Scientist: How does a nanobody grip a helical surface where greasy leucines sit beside glutamines and glutamates? That is the problem at this site on a response regulator from Lactobacillaceae.

The target sequence is MLNVMIVDDEYMLLRGYRKIIDWAALGLEIKITEQNPLTALLQLQETPIDILISDMNMPELDGPSFVAQAKEIQPEMALIVISGYSDFDYVKAGLKQGAVNYLKKPVDTDELVEALQSAIKHIEKQKNYQQMADLAMQAQTRALLQSTDTQNGKNLMQKL

The starting nanobody is DVQLQASGGGSVQAGGSLRLSCVASQNLSPLTIMGWYRQVPGSQRERVALILLDVTLYAGSVEGRFTISRDNAKNSIYLQMNNLKPEDSAVYYCRAGPRNAYWGQGTQVTVSS

Computed backbone of the complex, before any changes:
Amino acid sequence: MLNVMIVDDEYMLLRGYRKIIDWAALGLEIKITEQNPLTALLQLQETPIDILISDMNMPELDGPSFVAQAKEIQPEMALIVISGYSDFDYVKAGLKQGAVNYLKKPVDTDELVEALQSAIKHIEKQKNYQQMADLAMQAQTRALLQSTDTQNGKNLMQKL
Amino acid sequence: DVQLQASGGGSVQAGGSLRLSCVASQNLSPLTIMGWYRQVPGSQRERVALILLDVTLYAGSVEGRFTISRDNAKNSIYLQMNNLKPEDSAVYYCRAGPRNAYWGQGTQVTVSS
Repeated sequence: MLNVMIVDDEYMLLRGYRKIIDWAALGLEIKITEQNPLTALLQLQETPIDILISDMNMPELDGPSFVAQAKEIQPEMALIVISGYSDFDYVKAGLKQGAVNYLKKPVDTDELVEALQSAIKHIEKQKNYQQMADLAMQAQTRALLQSTDTQNGKNLMQKL
Repeated sequence: DVQLQASGGGSVQAGGSLRLSCVASQNLSPLTIMGWYRQVPGSQRERVALILLDVTLYAGSVEGRFTISRDNAKNSIYLQMNNLKPEDSAVYYCRAGPRNAYWGQGTQVTVSS
């Protein structure tokens, strides 16, 4: 089950997101909904989040600043940006390399599902890459241990 | 690099109060998350309180009894600990930063029955 955090200063939108899609069917859990981006940053220090869904127009801390600091805390999070109509092109240009997807308010349910599925795929790809890197390191370590009785084993240890 | 100096620990009877101080060696951004953690021997460090600008987050076991505060002019944070319990005995560490945090040396708090 992947953990989702949703940050948006509009209370009714936070309530609405729980109802418009079946999060559990996607393998997702809404772990935190939060209206105040500063409080959300404190919560990120202690709570692992896989997908961050964030509005960009928030009074306590602007969205680009919030997202930048959130990524400093948990760099592996997949980011979905939600923005109002008037800010959409600005936000999209400013965060292009930092977001998995960008959604315009009012949020279309099908577009949200597609963005979530893209975030899940991105997360799975990152996990598969890390698993392959770990397996390669384990195989290299095992070969070194098998060779520690010879000069060839010493040379292989130096390459790690 | 930032060095953090924690102080103010000591021995106190249950129900008493202590105030911890942590001074940073450099002026830190107001957007730097700072806080207090504590550790009992054989356990992992646990979060006690965090502060970012005007917002705070407390462990449930200390909420209502402890208050974190920040004085940017003095590069300092404080932890006011009231109604202390024996369970609050630990080494208290201050922390600054998000992922690769700076840690203070720690200050011992001992609360006797």

Colleague: It has to cover the hydrocarbon while leaving the polar groups access to water or a partner. All structures and outcomes here are computed, and none is a measurement. Numbering runs sequentially along each chain, not by an antibody scheme. Mutations are in the nanobody, and each step is compared with the parent, the best design so far.

Scientist: Is P98T, in CDR3, predicted to strengthen or weaken the complex?

Colleague: Weaken it. Pro98 rests against the target's Glu72 and Ile73, whereas threonine reaches only Ile73. Proline's ring restrains the backbone as well as offering a nonpolar surface, and either loss could matter. Pro98 stays.

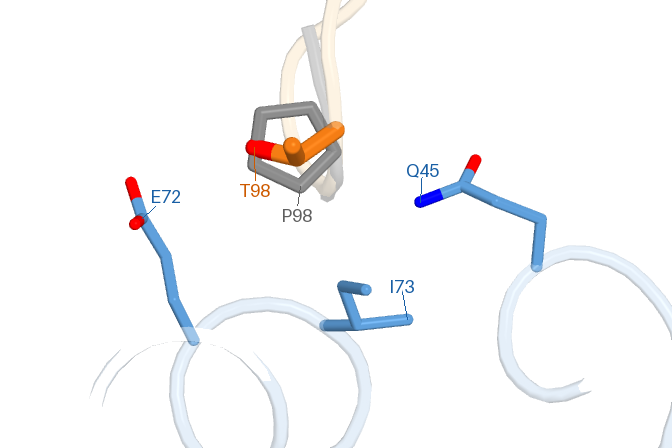
P98T beside target Gln45, Glu72 and Ile73, with the old side chain gray, the new one orange and target residues blue. Each close-up shows one of several predicted models, with close polar atoms joined by dashes; the text goes by what most predictions agree on, which may be fewer bonds.

Scientist: Do the predictions call G97P, next door, favourable for binding?

Colleague: They call it neutral, so the parent stands. Glycine and proline both just graze the target's Gln45. The binder's Tyr37 loses its hydrogen bond to target Glu46, and Pro98 leaves Glu72 and Ile73. The contacts don't explain why this costs so little, which cautions against blaming the previous result on Glu72 alone.

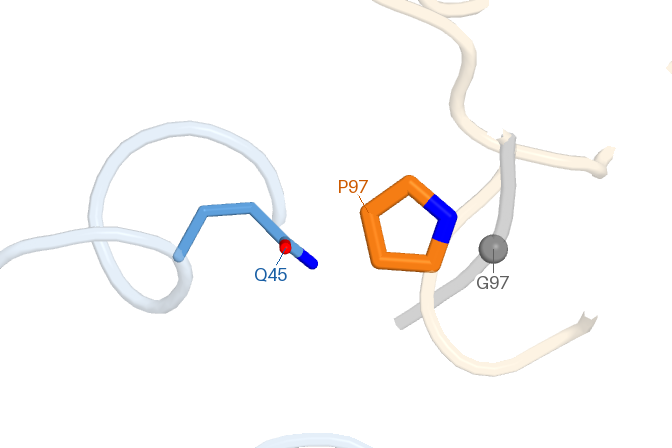
G97P with target Gln45.

Scientist: If we make L50I in CDR2, do we lose predicted affinity?

Colleague: Yes, it falls sharply. Leu50 lies against the target's Leu42 and Gln45, but with isoleucine the complex cannot be placed reliably. Isoleucine has the same volume and branches closer to the backbone, so I suspect a problem of shape. Leucine remains.

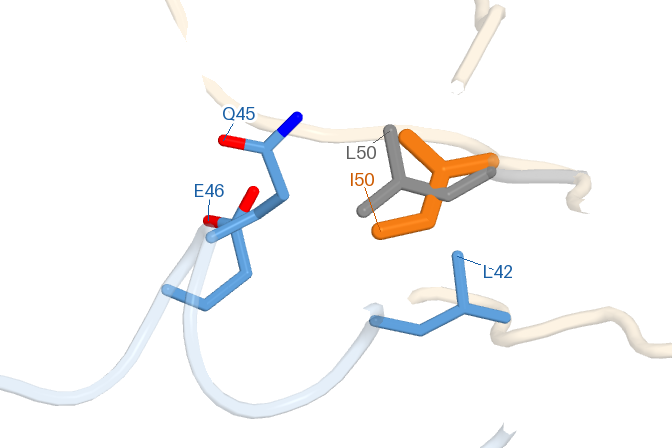
L50I near target Leu42, Gln45 and Glu46.

Scientist: Up, down or flat: how does L52M, in the same loop, affect modelled binding?

Colleague: Down, a long way. Leu52 nestles among the target's Leu38, Leu41 and Leu42, while the methionine variant yields no trustworthy arrangement to inspect. Methionine is also hydrophobic, but longer and more flexible, and this cluster may need leucine's compact, forked end. The mutation is dropped.

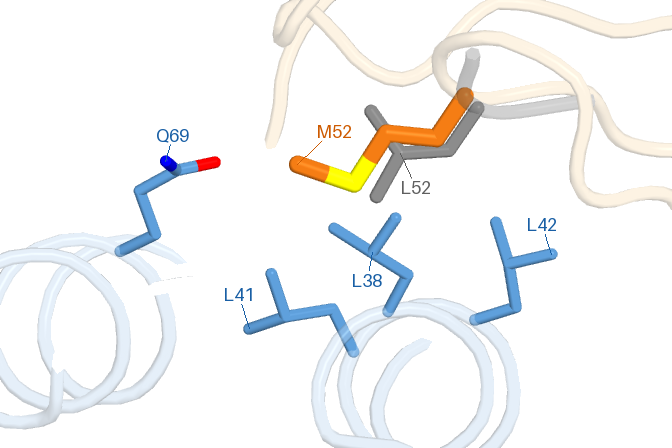
L52M with target Leu38, Leu41, Leu42 and Gln69.

Scientist: Should we expect L31V, in CDR1, to strengthen or weaken the complex?

Colleague: Expect it to weaken. Leu31 leans on the target's Gln69, and valine, a carbon shorter, hardly reaches it. Lost reach is a plausible cause in this parent, though branching near the backbone could also disturb the loop. We keep Leu31.

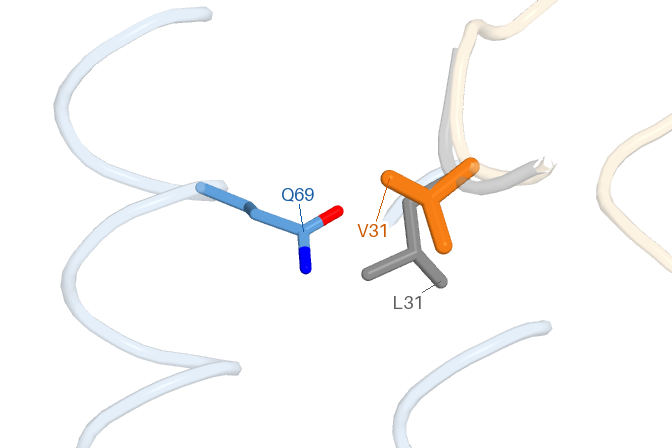
L31V beside target Gln69.

Scientist: Is L50F a favourable change in the model?

Colleague: No, strongly unfavourable. Leucine's fit against target Leu42 and Gln45 again gives way to a complex too uncertain to interpret. A rigid aromatic ring may need more room than this position offers. The parent is unchanged.

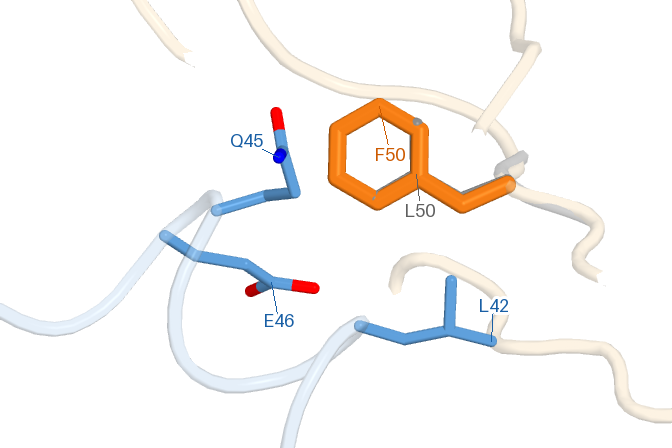
L50F near target Leu42, Gln45 and Glu46.

Scientist: Does L57K, in CDR2, cost us computed affinity?

Colleague: No, we gain it. Leu57 touches the target's Leu42, whereas lysine forms a salt bridge with target Glu46. Meanwhile the binder's Tyr37 gives up its hydrogen bond to Glu46, and Leu50 loses touch with Gln45. A long, positive side chain seems to suit the spot where the greasy patch meets an acidic residue. The L57K variant becomes the parent.

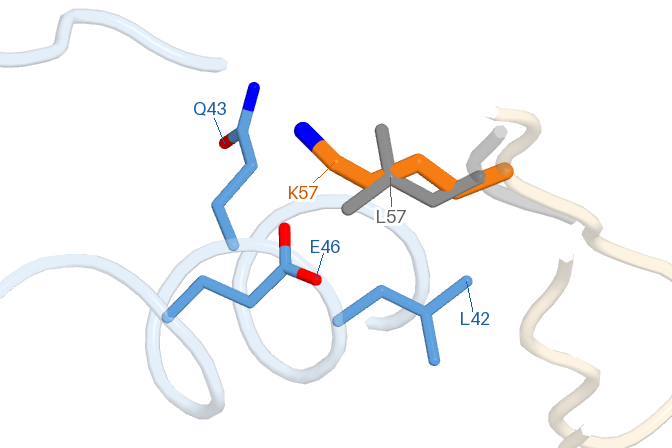
L57K with target Leu42, Gln43 and Glu46.

Scientist: Is predicted binding up, down or flat with L50A?

Colleague: Up. Alanine still touches the target's Leu42, as leucine does, and the neighbours rearrange. The binder's framework Arg47 gains hydrogen bonds to the Leu42 backbone and to Gln45, and Lys57 settles against Leu42. In exchange, Lys57 loses its salt bridge, binder Val55 leaves Leu42, and binder Arg95 loses a hydrogen bond to Gln45.

My inference is that a small side chain gives Arg47 room to approach the helix. Crowding would also fit the isoleucine and phenylalanine results, although those come from the parent without Lys57. We carry L50A+L57K forward.

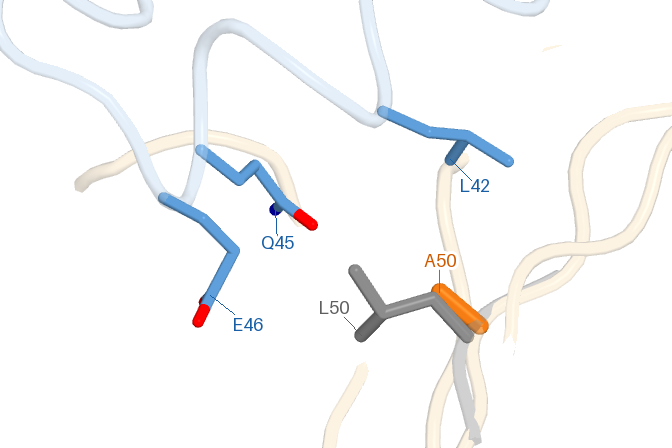
L50A near target Leu42, Gln45 and Glu46.

Scientist: Does V55Y, also in CDR2, strengthen or weaken the modelled complex?

Colleague: It weakens it greatly. Val55 sits against the target's Leu38 and Thr39. Tyrosine keeps Leu38 but leaves Thr39, lying against target Asn36 and hydrogen bonding to it. The binder's Ala50 also parts from Leu42. The ring may be too bulky to let the loop sit as before, despite the new bond. Valine stays.

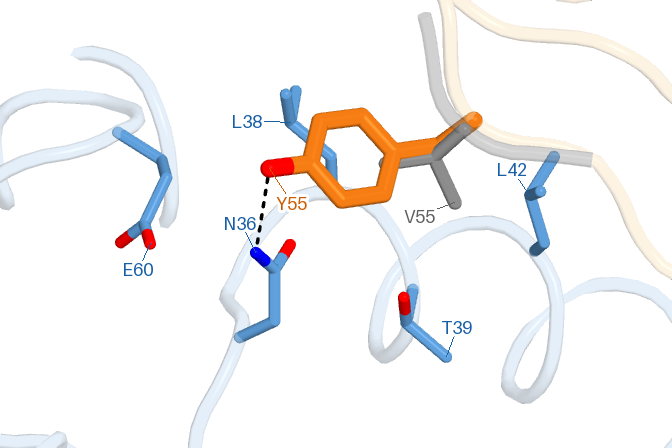
V55Y with target Asn36, Leu38, Thr39, Leu42 and Glu60.

Scientist: Would its neighbour T56E be predicted to favour binding?

Colleague: It comes out neither favourable nor harmful. Threonine and glutamate each only brush the target's Leu42, so the added charge probably stays in water. The parent keeps Thr56.

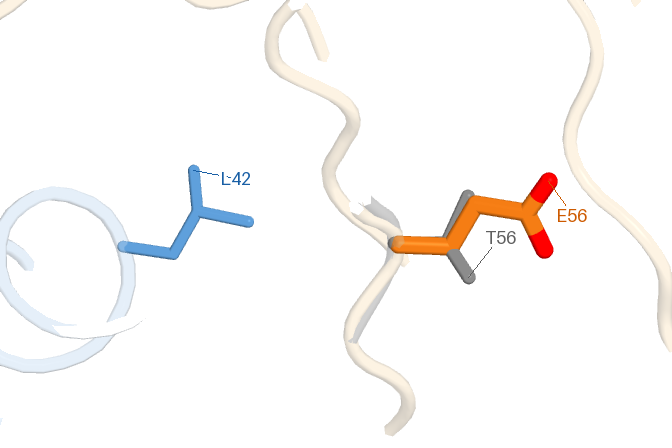
T56E beside target Leu42.

Scientist: If we make R99I in CDR3, do we expect to lose affinity?

Colleague: Yes, predicted affinity falls. Arg99 lies along the target's Ile73 and Pro75. Isoleucine keeps both and adds Glu72, but the backbone of binder Pro98 loses the hydrogen bond it makes to target Gln45 in this parent. That loss may outweigh the extra contact, and removing a positive charge near Glu72 may hurt too. Arg99 is retained.

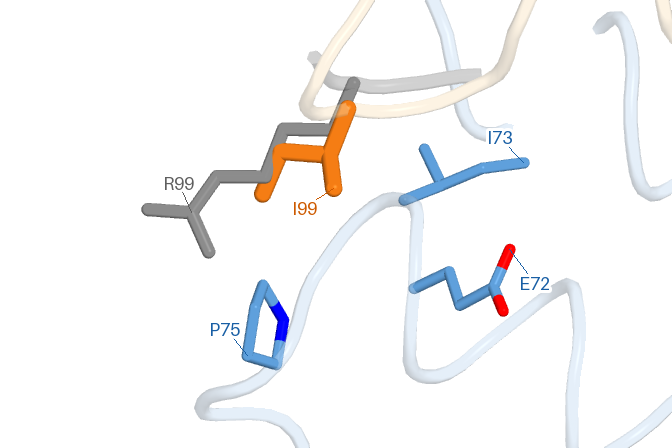
R99I with target Glu72, Ile73 and Pro75.

Scientist: Up, down or flat for V55N in the predictions?

Colleague: Down. Asparagine keeps valine's contact with target Leu38, replaces the snug fit against Thr39 with a hydrogen bond, and makes another to Asn36. Binder Ala50 again leaves Leu42. An amide must shed water to make such bonds, so they may bring little net gain beside a greasy patch. The parent stands.

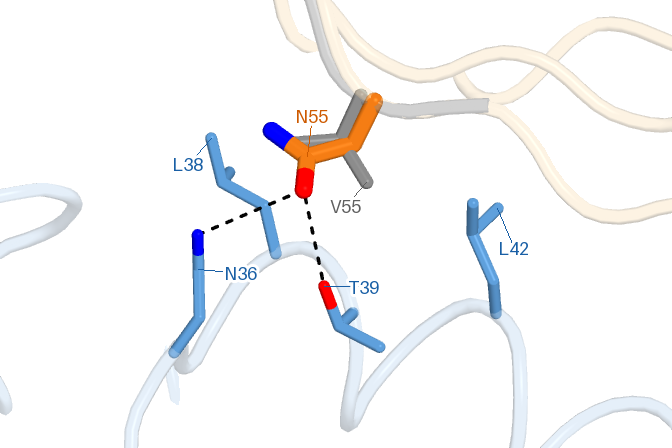
V55N with target Asn36, Leu38, Thr39 and Leu42.

Scientist: And is V55T expected to strengthen or weaken the complex?

Colleague: Neither. Threonine has nearly valine's shape and preserves its contacts with target Leu38 and Thr39, so some polarity appears acceptable in a compact side chain. Binder Ala50 loses Leu42 here too, so that loss alone cannot explain the tyrosine and asparagine results. We stay with valine.

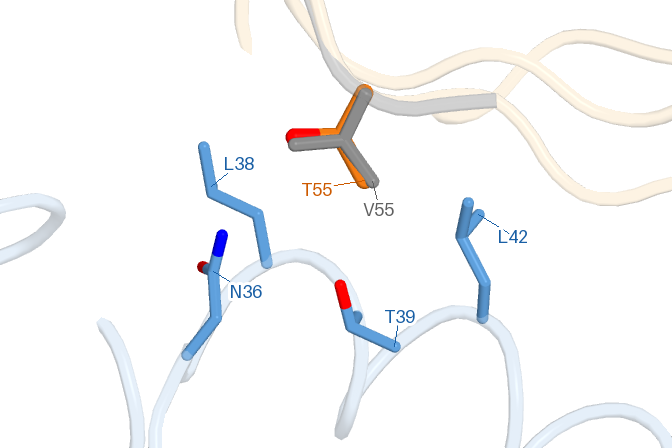
V55T with target Asn36, Leu38, Thr39 and Leu42.

Scientist: Is D54P, in the same loop, computed to be favourable?

Colleague: It is neutral. Aspartate and proline both merely skim the target's Leu38. The binder's Val55 regains Leu42 while its Leu53 loses Leu38, a trade that may roughly cancel. Asp54 remains.

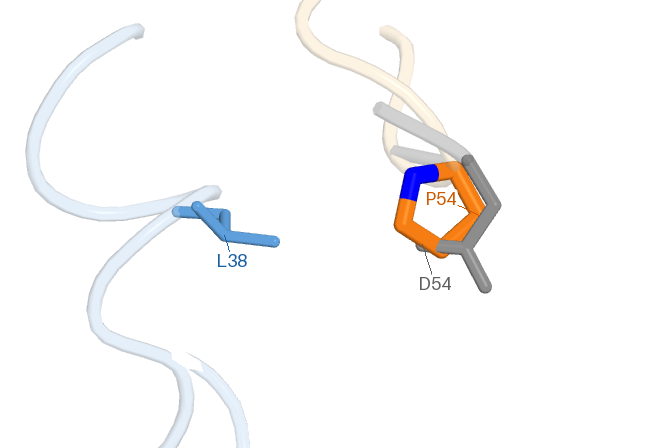
D54P beside target Leu38.

Scientist: Do we lose modelled affinity with V55A?

Colleague: No, it is kept. Alanine holds on to target Leu38 but lacks valine's contact with Thr39, and binder Ala50 again leaves Leu42. Thr39 therefore looks dispensable. Valine, threonine and alanine all serve, while the two side chains that reach out to bond with target Asn36 fare worse, suggesting that compactness matters most. The parent is unchanged.

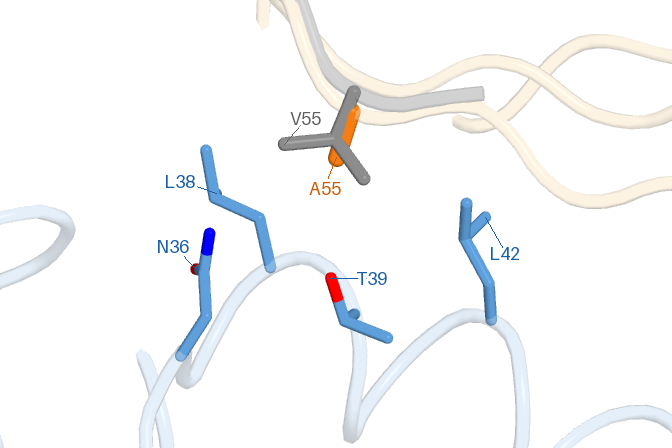
V55A with target Asn36, Leu38, Thr39 and Leu42.

Scientist: Up, down or flat: what does L31E, in CDR1, do to predicted binding?

Colleague: Flat, so it is not adopted. In this parent Leu31 only grazes the target's Leu61 and Gln69. Glutamate keeps the faint touch on Gln69, and binder Ile33 loses target Leu41. Position 31 seems more peripheral now, which could explain why glutamate is tolerated when valine is not in the starting design. With different parents, the two aren't directly comparable.

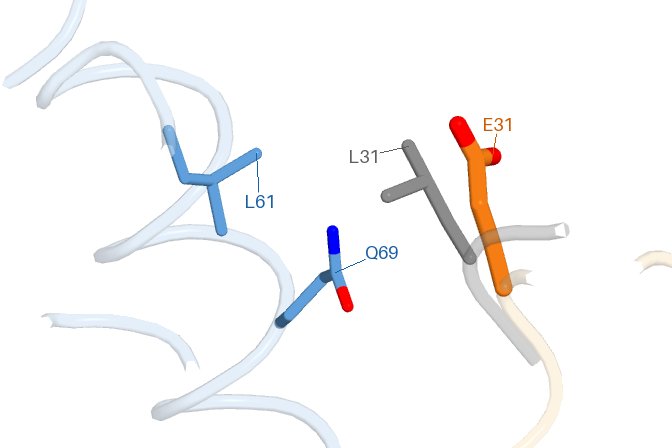
L31E near target Leu61 and Gln69.

Scientist: Which design comes out best overall?

Colleague: L50A+L57K. It is predicted to bind far better than the starting nanobody, though its modelled interface is only moderately certain.

Its sequence is DVQLQASGGGSVQAGGSLRLSCVASQNLSPLTIMGWYRQVPGSQRERVAAILLDVTKYAGSVEGRFTISRDNAKNSIYLQMNNLKPEDSAVYYCRAGPRNAYWGQGTQVTVSS

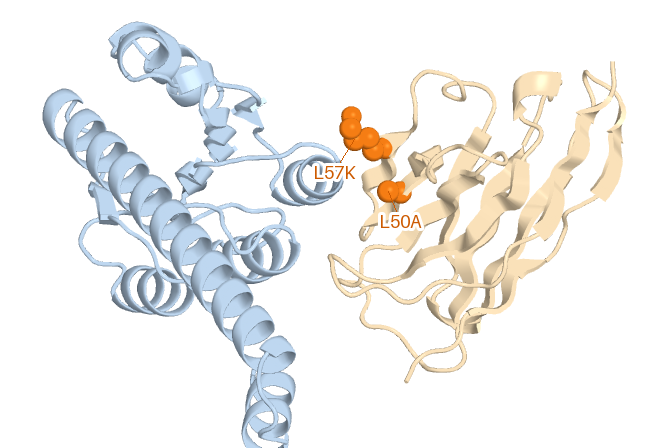
The whole final complex, with the target pale blue, the binder pale orange and the side chains that differ from the start as orange spheres.

Scientist: So what does this target want from a binder?

Colleague: The predictions favour a closely fitted hydrophobic centre with polar partners around it. The binder's Ile33 and Leu52 cover target Leu41 and Leu42, while Leu52, Leu53 and Val55 cover Leu38. Position 52 prefers leucine to methionine, position 50 does best with little alanine, and position 55 accepts compact side chains.

At the rim they favour long, positive residues. Binder Lys57 lies against target Leu42 and Gln43, and in the final model it is Arg47 that makes the salt bridge to Glu46, besides bonding to Gln45 and the Leu42 backbone. In CDR3, the backbones of Gly97 and Pro98 also bond to Gln45, while Pro98 and Arg99, both worth keeping, cover the target's Glu72, Ile73 and Pro75. Binder positions 54 and 56 look more forgiving.

The predictions argue against isoleucine or phenylalanine at binder position 50, tyrosine or asparagine at 55, and, in the starting design at least, valine at 31. An added hydrogen bond or greasy contact is no guarantee of better predicted binding, so judge each by what its neighbours give up.